# Fitting a nanobody to a TfoX C-terminal domain

How can a binder cover a greasy patch without stranding the polar groups around it? That is the problem posed by this site on a bacterial TfoX C-terminal domain-containing protein, where helices and loops set aliphatic side chains among charged residues and exposed backbone. Burying hydrocarbon is generally favorable, but a polar group that loses its water needs a new partner.

Target sequence: MPIDTRPVGQLKNIGPTVARRLMEIGVITRQDLEAVGPAAAYRHISANHPGKHLPVCYYLYSLEGALRDQHWNEIPEEVKRTLQEQVV

Starting nanobody: DVQLVESGGGLVQPGGSLRLSCAASGFTISTYTTSWFRQAPGKEREFIGAIHWSNGKAYYADSEKGRFTISRDNSKNTLYLQMNSLRPEDTAVYYCAAIRFDPSNSGRLIAYWGQGTLVTVSS

A model of the two together, with the target as the first chain:
Amino acid sequence: MPIDTRPVGQLKNIGPTVARRLMEIGVITRQDLEAVGPAAAYRHISANHPGKHLPVCYYLYSLEGALRDQHWNEIPEEVKRTLQEQVV
Amino acid sequence: DVQLVESGGGLVQPGGSLRLSCAASGFTISTYTTSWFRQAPGKEREFIGAIHWSNGKAYYADSEKGRFTISRDNSKNTLYLQMNSLRPEDTAVYYCAAIRFDPSNSGRLIAYWGQGTLVTVSS
């Protein structure tokens, strides 16, 4: 597939706040998000915002959906389980 | 010896312009996504924008569009921030950063930060 360099803020499920937090850790494009993966991206964002409550499942499903071009609430249950295992 | 050193800060009047530099040593700046941040007194550090490692294009925070331009001169291993139409609320310490993910471990973050340069916008 061609390299997808869309800015992360143009991806499904990703609003301005999440886009900013991704860019702060160097995840600028879809290509970056795909290379890092949702779990690692969440861990870096969380480390960058100590003391803030960042809902883990919301981030995981929004980021995975962004890579899949799917709404976060439409992620298959098998995929949700795999994502949760990556952050445990 | 990896180092990022910001320079070009100072006192400027509202409406003025200022150009910041961030010189890198000990690594090749173009292999990193390179970013500008700022931190005003009593506030959290704020992302301004970045130049992406793969395509050299600049990406900006929504709140900073229109007045600031990021550029990079790979031959000088230096990142720049051109700031125009400056306002008192732009007063902050400005930082540059170079960020990449380890090619052998995409989850590992490698980040270098400068010490910052102070910009004061005041009459």
């Amino acid at each position: 597939m061609p390299i997808d360099t869309r800015p992360v803020g143009q991806l499904k499920n990703i609003g301005p706040t999440v886009a900013r937090r991704l860019m702060e850790i160097g995840v600028i494009t879809r290509q970056d998000l795909e290379a890092v993966g949702p779990a690692a991206a969440y861990r870096h964002i969380s480390a960058n915002h100590p003391g803030k409550h960042l809902p883990v499942c919301y981030y995981l499903y929004s980021l995975e959906g962004a890579l899949r071009d799917q709404h976060w609430n439409e992620i298959p249950e098998e995929v949700k389980r795999t994502l949760q295992e990556q952050v445990v | 010896d990896v180092q990022l050193v910001e320079s070009g800060g100072g006192l400027v009047q509202p409406g003025g312009s200022l150009r910041l530099s961030c010189a890198a040593s000990g690594f090749t700046i173009s292999t990193y996504t390179t970013s500008w941040f700022r931190q005003a007194p009593g506030k959290e550090r704020e992302f301004i924008g970045a130049i992406h490692w793969s395509n050299g294009k600049a990406y900006y925070a929504d709140s900073e569009k229109g007045r600031f331009t990021i550029s990079r001169d790979n031959s000088k291993n230096t990142l720049y921030l051109q700031m125009n139409s400056l306002r008192p609320e732009d007063t902050a310490v400005y930082y540059c950063a170079a960020i990449r993910f380890d090619p052998s471990n995409s989850g590992r973050l490698i980040a270098y930060w400068g010490q910052g340069t102070l910009v004061t916008v005041s009459s």

Residues are numbered sequentially along each chain, not by an antibody scheme. Every effect comes from comparing modelled interfaces, so structures and outcomes alike are computed, not measured. Each mutant is made from the working design, the best so far, and judged against it.

## W53N/S106W

Does the nanobody attach to the target better after W53N/S106W?

Prediction: No, it attaches less well. In CDR2, Trp53 grazes target Gln31 and Asp32, whereas asparagine finds no lasting partner. In CDR3, Ser106 skims target Ala35 and Val36, and tryptophan settles against Ala35. Framework contacts also appear, including a salt bridge from binder Glu44 to target Arg20. The bulky ring may shift the binder, but neither replacement is tested alone.

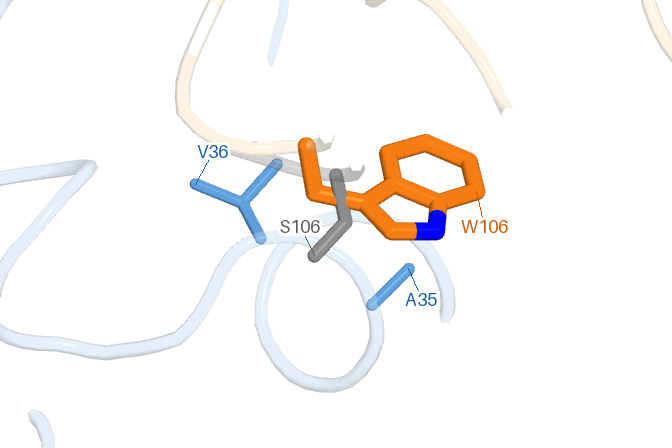
S106W beside target Ala35 and Val36, with the old side chain gray, the new one orange and target residues blue. In every panel, a dashed line is a polar contact in that particular model; the text counts only contacts that most of the models share.

## A50Y/H52Y

Is the effect of A50Y/H52Y on affinity enhancing, neutral or detrimental?

Prediction: Strongly detrimental. In CDR2, His52 lies against target Ile28, Thr29 and Asp32 and hydrogen-bonds to the aspartate, while Ala50 just reaches Ile28. The mutant cannot be placed reliably on the target, so its contacts are unknown. Two tyrosines plausibly overcrowd this spot.

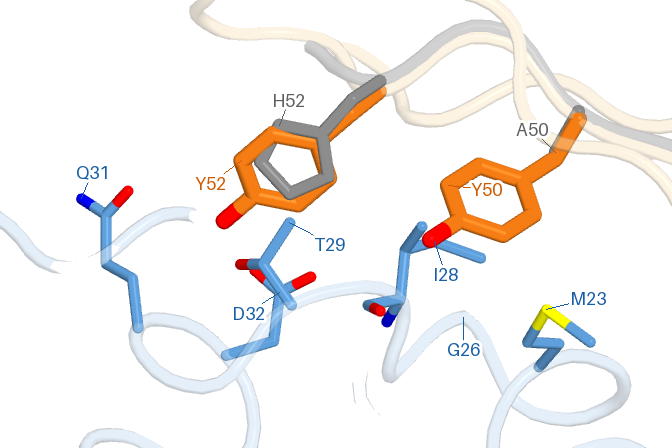
A50Y/H52Y laid onto the earlier design's pose, near target Ile28, Thr29 and Asp32.

## W53G/S106P

Would W53G/S106P hurt how this binder sticks?

Prediction: No, likely no real effect. Glycine gives up the faint contact of Trp53 with target Gln31 and Asp32, and proline brushes target Ala35 and Val36 much as serine does. Neither original side chain seems to contribute much at this stage, and the working design stays unchanged.

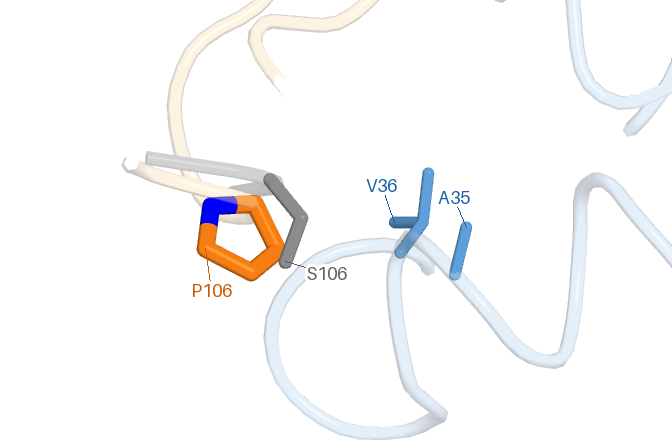
S106P with target Ala35 and Val36.

## T33L/W53K

Is T33L/W53K a mutant you would regret ordering?

Prediction: Probably; binding gets worse. Thr33 in CDR1 rests on target Ile28, and leucine reaches Gly26 as well. Lys53 holds no stable contact, while binder Phe101 gains one with target His44. The added contacts do not explain the decline.

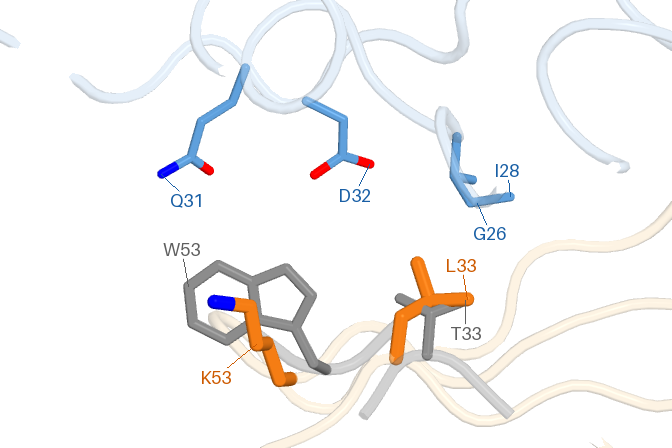
T33L/W53K with target Gly26, Ile28, Gln31 and Asp32.

## S54H/Y59M

Does S54H/Y59M make the binder hold on better?

Prediction: No, about as before. In CDR2, His54 meets target Ile3 and Gln31, where serine hardly reaches Gln31. Met59 keeps the tyrosine's contacts with target Pro7 and Ile28 but trades Thr29 for Met23. Binder Trp53 also gains a hydrogen bond to target Asp32. Gains and losses may cancel, and neither replacement is kept.

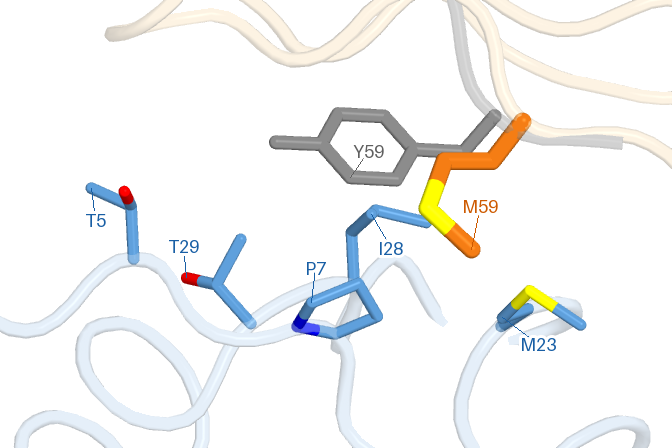
Y59M among target Thr5, Pro7, Met23, Ile28 and Thr29.

## S54T/L109S

How should S54T/L109S be classified for affinity: enhancing, neutral or detrimental?

Prediction: Detrimental. Leu109 in CDR3 leans on target His44. Ser109 instead hydrogen-bonds to that histidine through its own backbone, and Thr54 loses the serine's slight touch on target Gln31. Lost nonpolar cover over His44 is a plausible cost, although the pairing leaves the cause open.

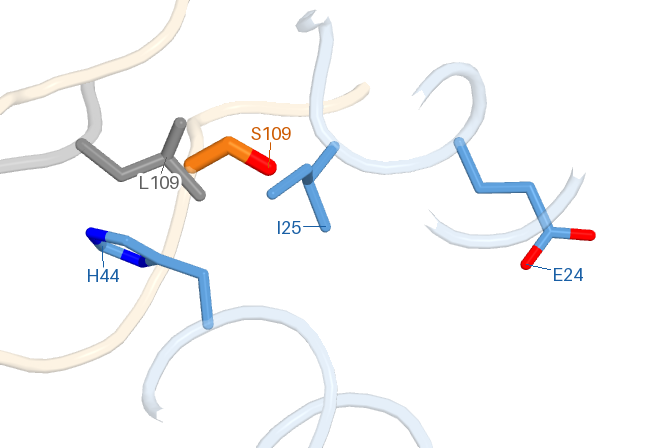
L109S with target Glu24, Ile25 and His44.

## W53K/S54D

Would W53K/S54D weaken the binder's grip?

Prediction: No, it should actually help. Both original residues only graze the target. Lys53 has no regular partner, Asp54 sits near the like charge of target Asp32, and binder Phe101 picks up target His44. These contacts explain little, since like charges repel and the Phe101 contact also appears in poorer mutants. The pair enters the working design.

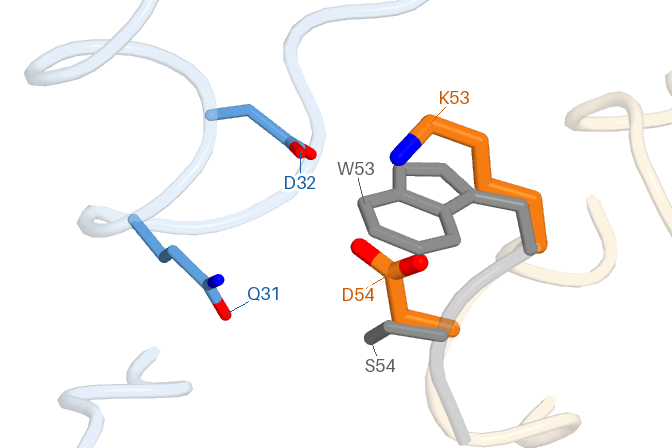
W53K/S54D with target Gln31 and Asp32.

## K53W/G107Y

As far as binding goes, would you regret ordering K53W/G107Y?

Prediction: No, it improves binding. Gly107 in CDR3 offers only a backbone hydrogen bond to target His44. Tyrosine spreads across target Ala39, Ala40 and Arg43 and hydrogen-bonds to the backbone of Gln86, a good match for a flat ring with a polar tip. The restored Trp53 hydrogen-bonds to target Asp32.

Further hydrogen bonds link binder Asp54 to target Gln31, and binder Tyr59 and Ser106 to the target backbone at Thr5 and Val36, respectively. Asp54 no longer crowds the charge of target Asp32, though binder His52 lets go of target Thr29. The credit cannot be divided, and both replacements are carried forward.

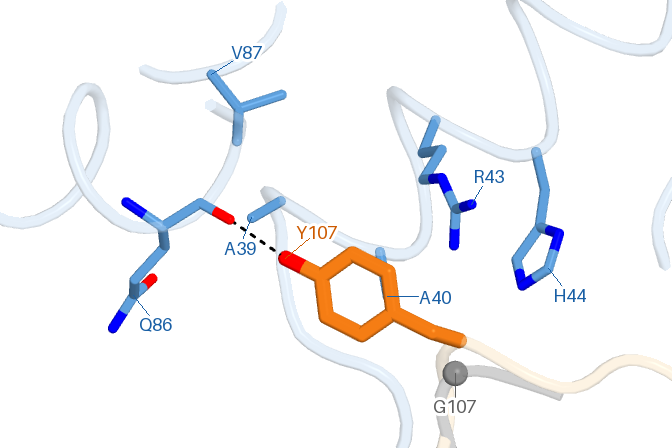
G107Y with target Ala39, Ala40, Arg43, His44, Gln86 and Val87.

## Y107F/R108W

Is attachment any better after Y107F/R108W?

Prediction: No, it is weaker. Lacking the hydroxyl, Phe107 loses the bond to target Gln86. It also leaves Ala39 and Ala40, keeping Arg43 and making a backbone hydrogen bond to target His44 as binder Ser106 loses its own. Position 108 only skims His44 with either side chain, so the tyrosine's removal is the likelier cause.

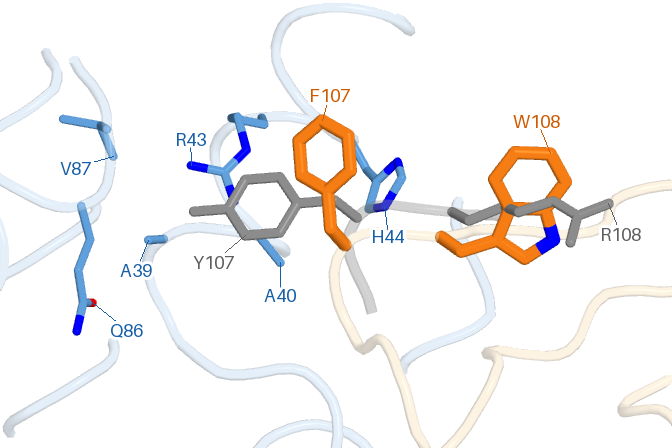
Y107F/R108W near target Ala39, Ala40, Arg43, His44 and Gln86.

## Y59H/L109W

Does Y59H/L109W count as enhancing, neutral or detrimental for affinity?

Prediction: Detrimental. The shorter His59 still meets target Pro7 and Ile28 but loses Thr29 and the bond to the Thr5 backbone. Leu109 now rests on target Ile25; tryptophan instead hydrogen-bonds to that residue's backbone and lies against His44. Binder Phe101 loses both Ile25 and His44, suggesting that the large ring displaces it. Either replacement could be responsible.

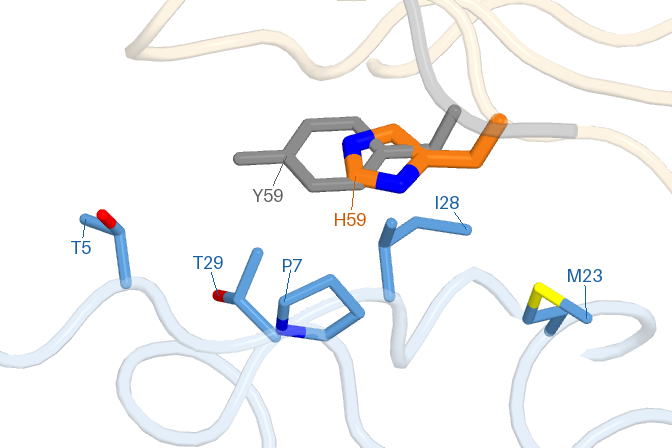
Y59H among target Thr5, Pro7, Met23, Ile28 and Thr29.

## Y107W/R108P

Would Y107W/R108P harm the hold on the target?

Prediction: No, it probably makes little difference. Trp107 abandons the tyrosine's partners for target Ala35 and Val36, with a backbone hydrogen bond to His44. Pro108 stays as peripheral as arginine, and binder Ser106 loses its bonds to target Val36 and His44. New nonpolar burial may offset these losses. The working design keeps Tyr107 and Arg108.

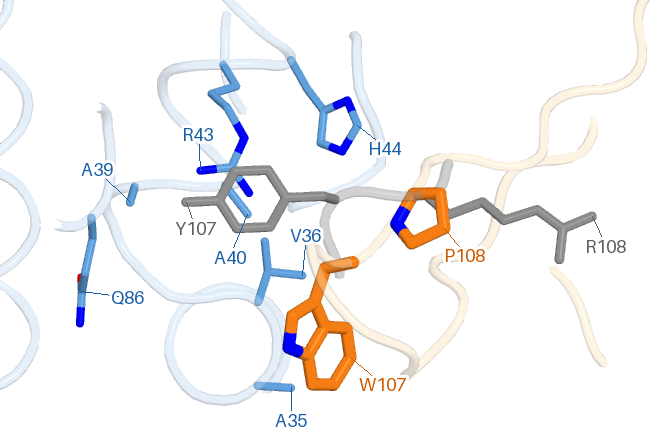
Y107W/R108P near target Ala35, Val36, Arg43, His44 and Gln86.

## W53H/F101Y

Would an order for W53H/F101Y be cause for regret?

Prediction: Probably; binding gets much worse. His53 fails to keep the tryptophan's hydrogen bond to target Asp32. In CDR3, Phe101 nestles among target Ile25, Val27, Val36 and His44, and tyrosine exchanges the Ile25 packing for a bond to its backbone. Binder Asp54, Tyr59 and Ser106 all lose hydrogen bonds, suggesting that the pair disturbs the fit widely.

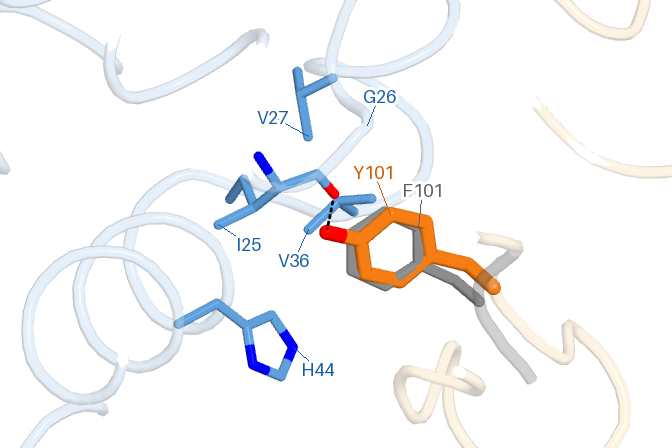
F101Y among target Ile25, Gly26, Val27, Val36 and His44.

## H52L

Does the binder attach more firmly with H52L?

Prediction: No, far less firmly. Leucine preserves contact with target Ile28 but loses Asp32, to which it cannot offer a side-chain hydrogen bond. Binder Trp53 and Asp54 also lose their bonds to target Asp32 and Gln31. Because this replacement comes alone, it points to His52 as a polar anchor that positions its CDR2 neighbors.

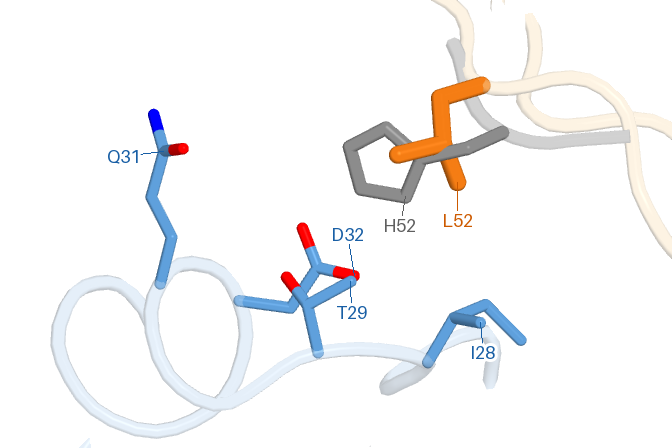
H52L with target Ile28, Thr29, Gln31 and Asp32.

## N55L

For affinity, is N55L enhancing, neutral or detrimental?

Prediction: Detrimental. Asn55 in CDR2 scarcely reaches target Thr5. Leucine presses against it, and binder Tyr59 loses its hydrogen bond to the Thr5 backbone. The new nonpolar contact seems to be worth less than the bond that disappears.

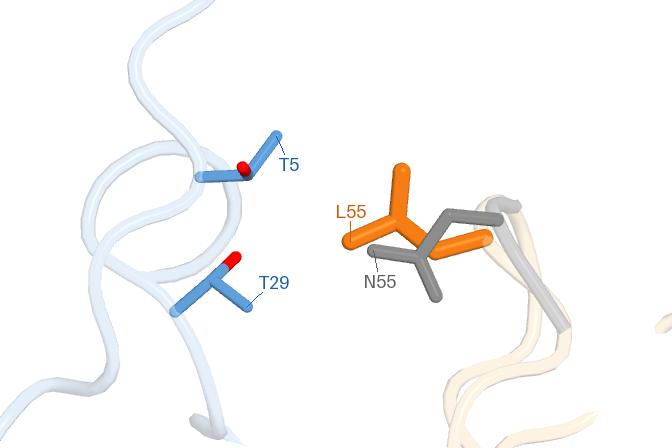
N55L with target Thr5 and Thr29.

## D54G/F101Y

Would D54G/F101Y hurt binding?

Prediction: Yes, it is expected to hurt. Glycine removes the packing and hydrogen bond between binder Asp54 and target Gln31. Tyr101 again bonds to the backbone of target Ile25 in place of packing, and binder Ser106 separates from target Val36. Both mutants containing Tyr101 fare poorly, hinting that a hydroxyl is unwelcome here, though neither isolates it.

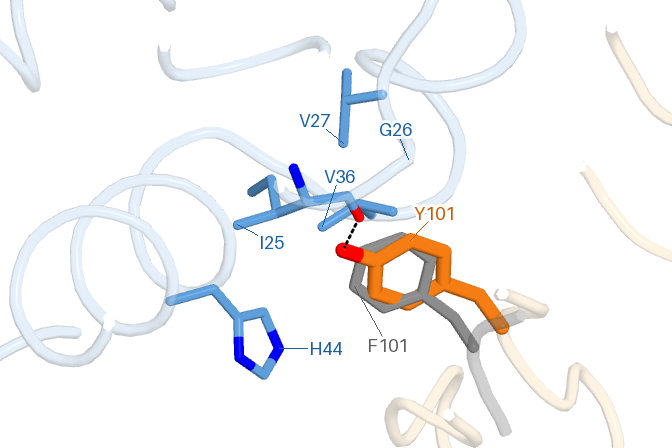
F101Y beside target Ile25, Gly26, Val27, Val36 and His44.

## H52L/L109N

Is H52L/L109N an order you would come to regret?

Prediction: Probably; binding falls sharply. Leu52 again keeps target Ile28 and loses Asp32, and binder Trp53 loses its bond to that aspartate. Asn109 trades the leucine's packing against target Ile25 for a bond to its backbone and contact with His44. H52L alone causes a large drop, so little can be concluded about asparagine.

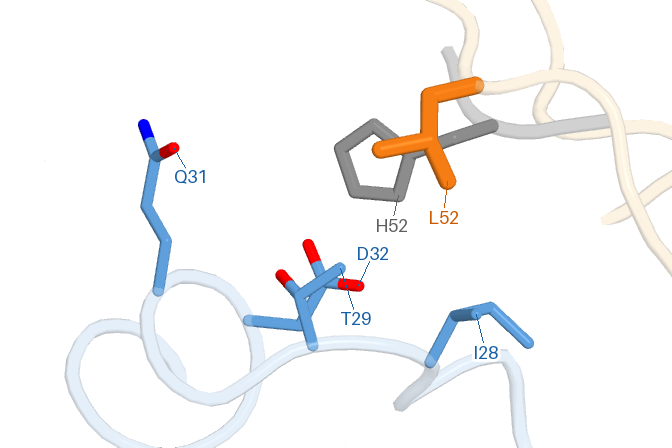
H52L beside target Ile28, Thr29, Gln31 and Asp32.

## L109R

After L109R, does the nanobody attach better than before?

Prediction: Yes, it attaches better. Arginine keeps the leucine's contact with target Ile25, adds a hydrogen bond to its backbone and reaches His44. Binder Phe101 also gains target Gly26. A long, flexible stem ending in hydrogen-bond donors apparently lets arginine pack and bond together, whereas tryptophan and asparagine, in their paired mutants, make the bond but lose the Ile25 packing. L109R joins the working design.

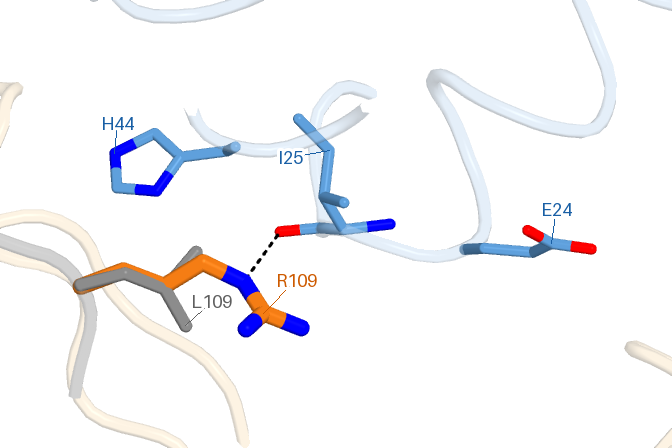
L109R with target Glu24, Ile25 and His44.

## Y59M

Which describes the effect of Y59M on affinity: enhancing, neutral or detrimental?

Prediction: Detrimental. Methionine covers target Pro7, Ile28 and Thr29 as tyrosine does, but loses the hydrogen bond to the Thr5 backbone. The starting design lacks that bond, which may be why Y59M is tolerated there, although the accompanying S54H could also compensate.

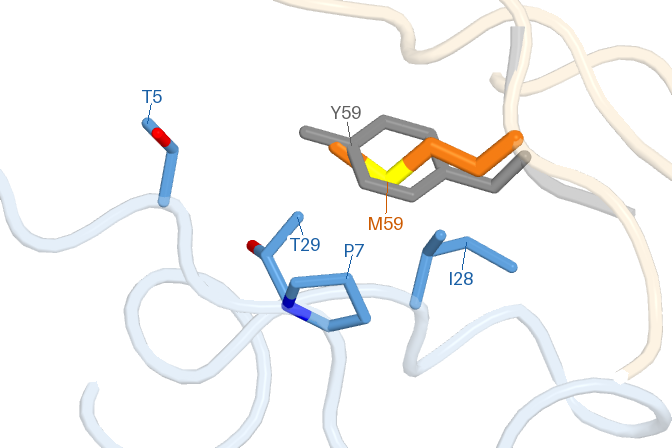
Y59M with target Thr5, Pro7, Ile28 and Thr29.

## What this target wants

The best design carries S54D/G107Y/L109R, with Trp53 back as it is at the start. Its modelled interface is confident, and it is predicted to bind far better than the starting nanobody.

Final sequence: DVQLVESGGGLVQPGGSLRLSCAASGFTISTYTTSWFRQAPGKEREFIGAIHWDNGKAYYADSEKGRFTISRDNSKNTLYLQMNSLRPEDTAVYYCAAIRFDPSNSYRRIAYWGQGTLVTVSS

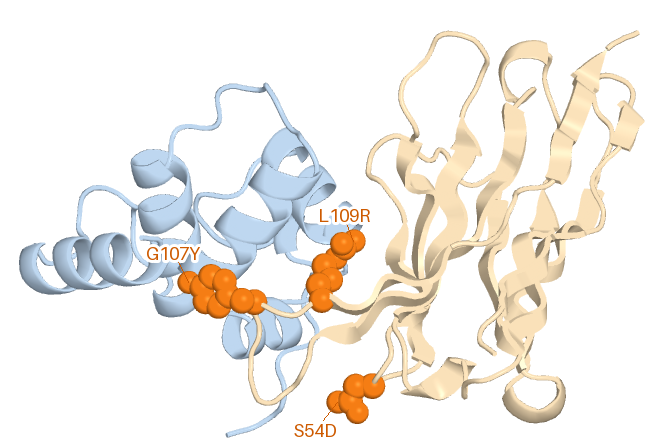
The whole final complex, with the target pale blue, the binder pale orange and side chains that differ from the start as orange spheres.

The predictions favor a nonpolar center edged with well-placed hydrogen bonds. Binder Phe101 covers target Ile25, Val27 and Val36, supported by binder Thr33 on target Ile28. Binder Phe37, Phe47 and Ile99 cover the target from Met23 to Gly26, though no mutant tests them.

In CDR2, the clearest preferences are histidine at 52, bonding to target Asp32, and tyrosine at 59, reaching the target's Thr5 backbone. Binder Trp53 and Asp54 extend this polar network, with less certain individual value. In CDR3, the predictions favor arginine at 109 to pack and bond at target Ile25, and a large aromatic with a donor group at 107: tyrosine, or comparably tryptophan alongside Pro108.

They disfavor leucine at binder positions 52 and 55, and methionine at 59 once the tyrosine's bond is in place. Paired replacements also caution against tyrosines at 50 and 52, tyrosine at 101 and phenylalanine at 107. On this surface, a new contact tends to help predicted binding most when the surrounding hydrogen bonds and packing survive it.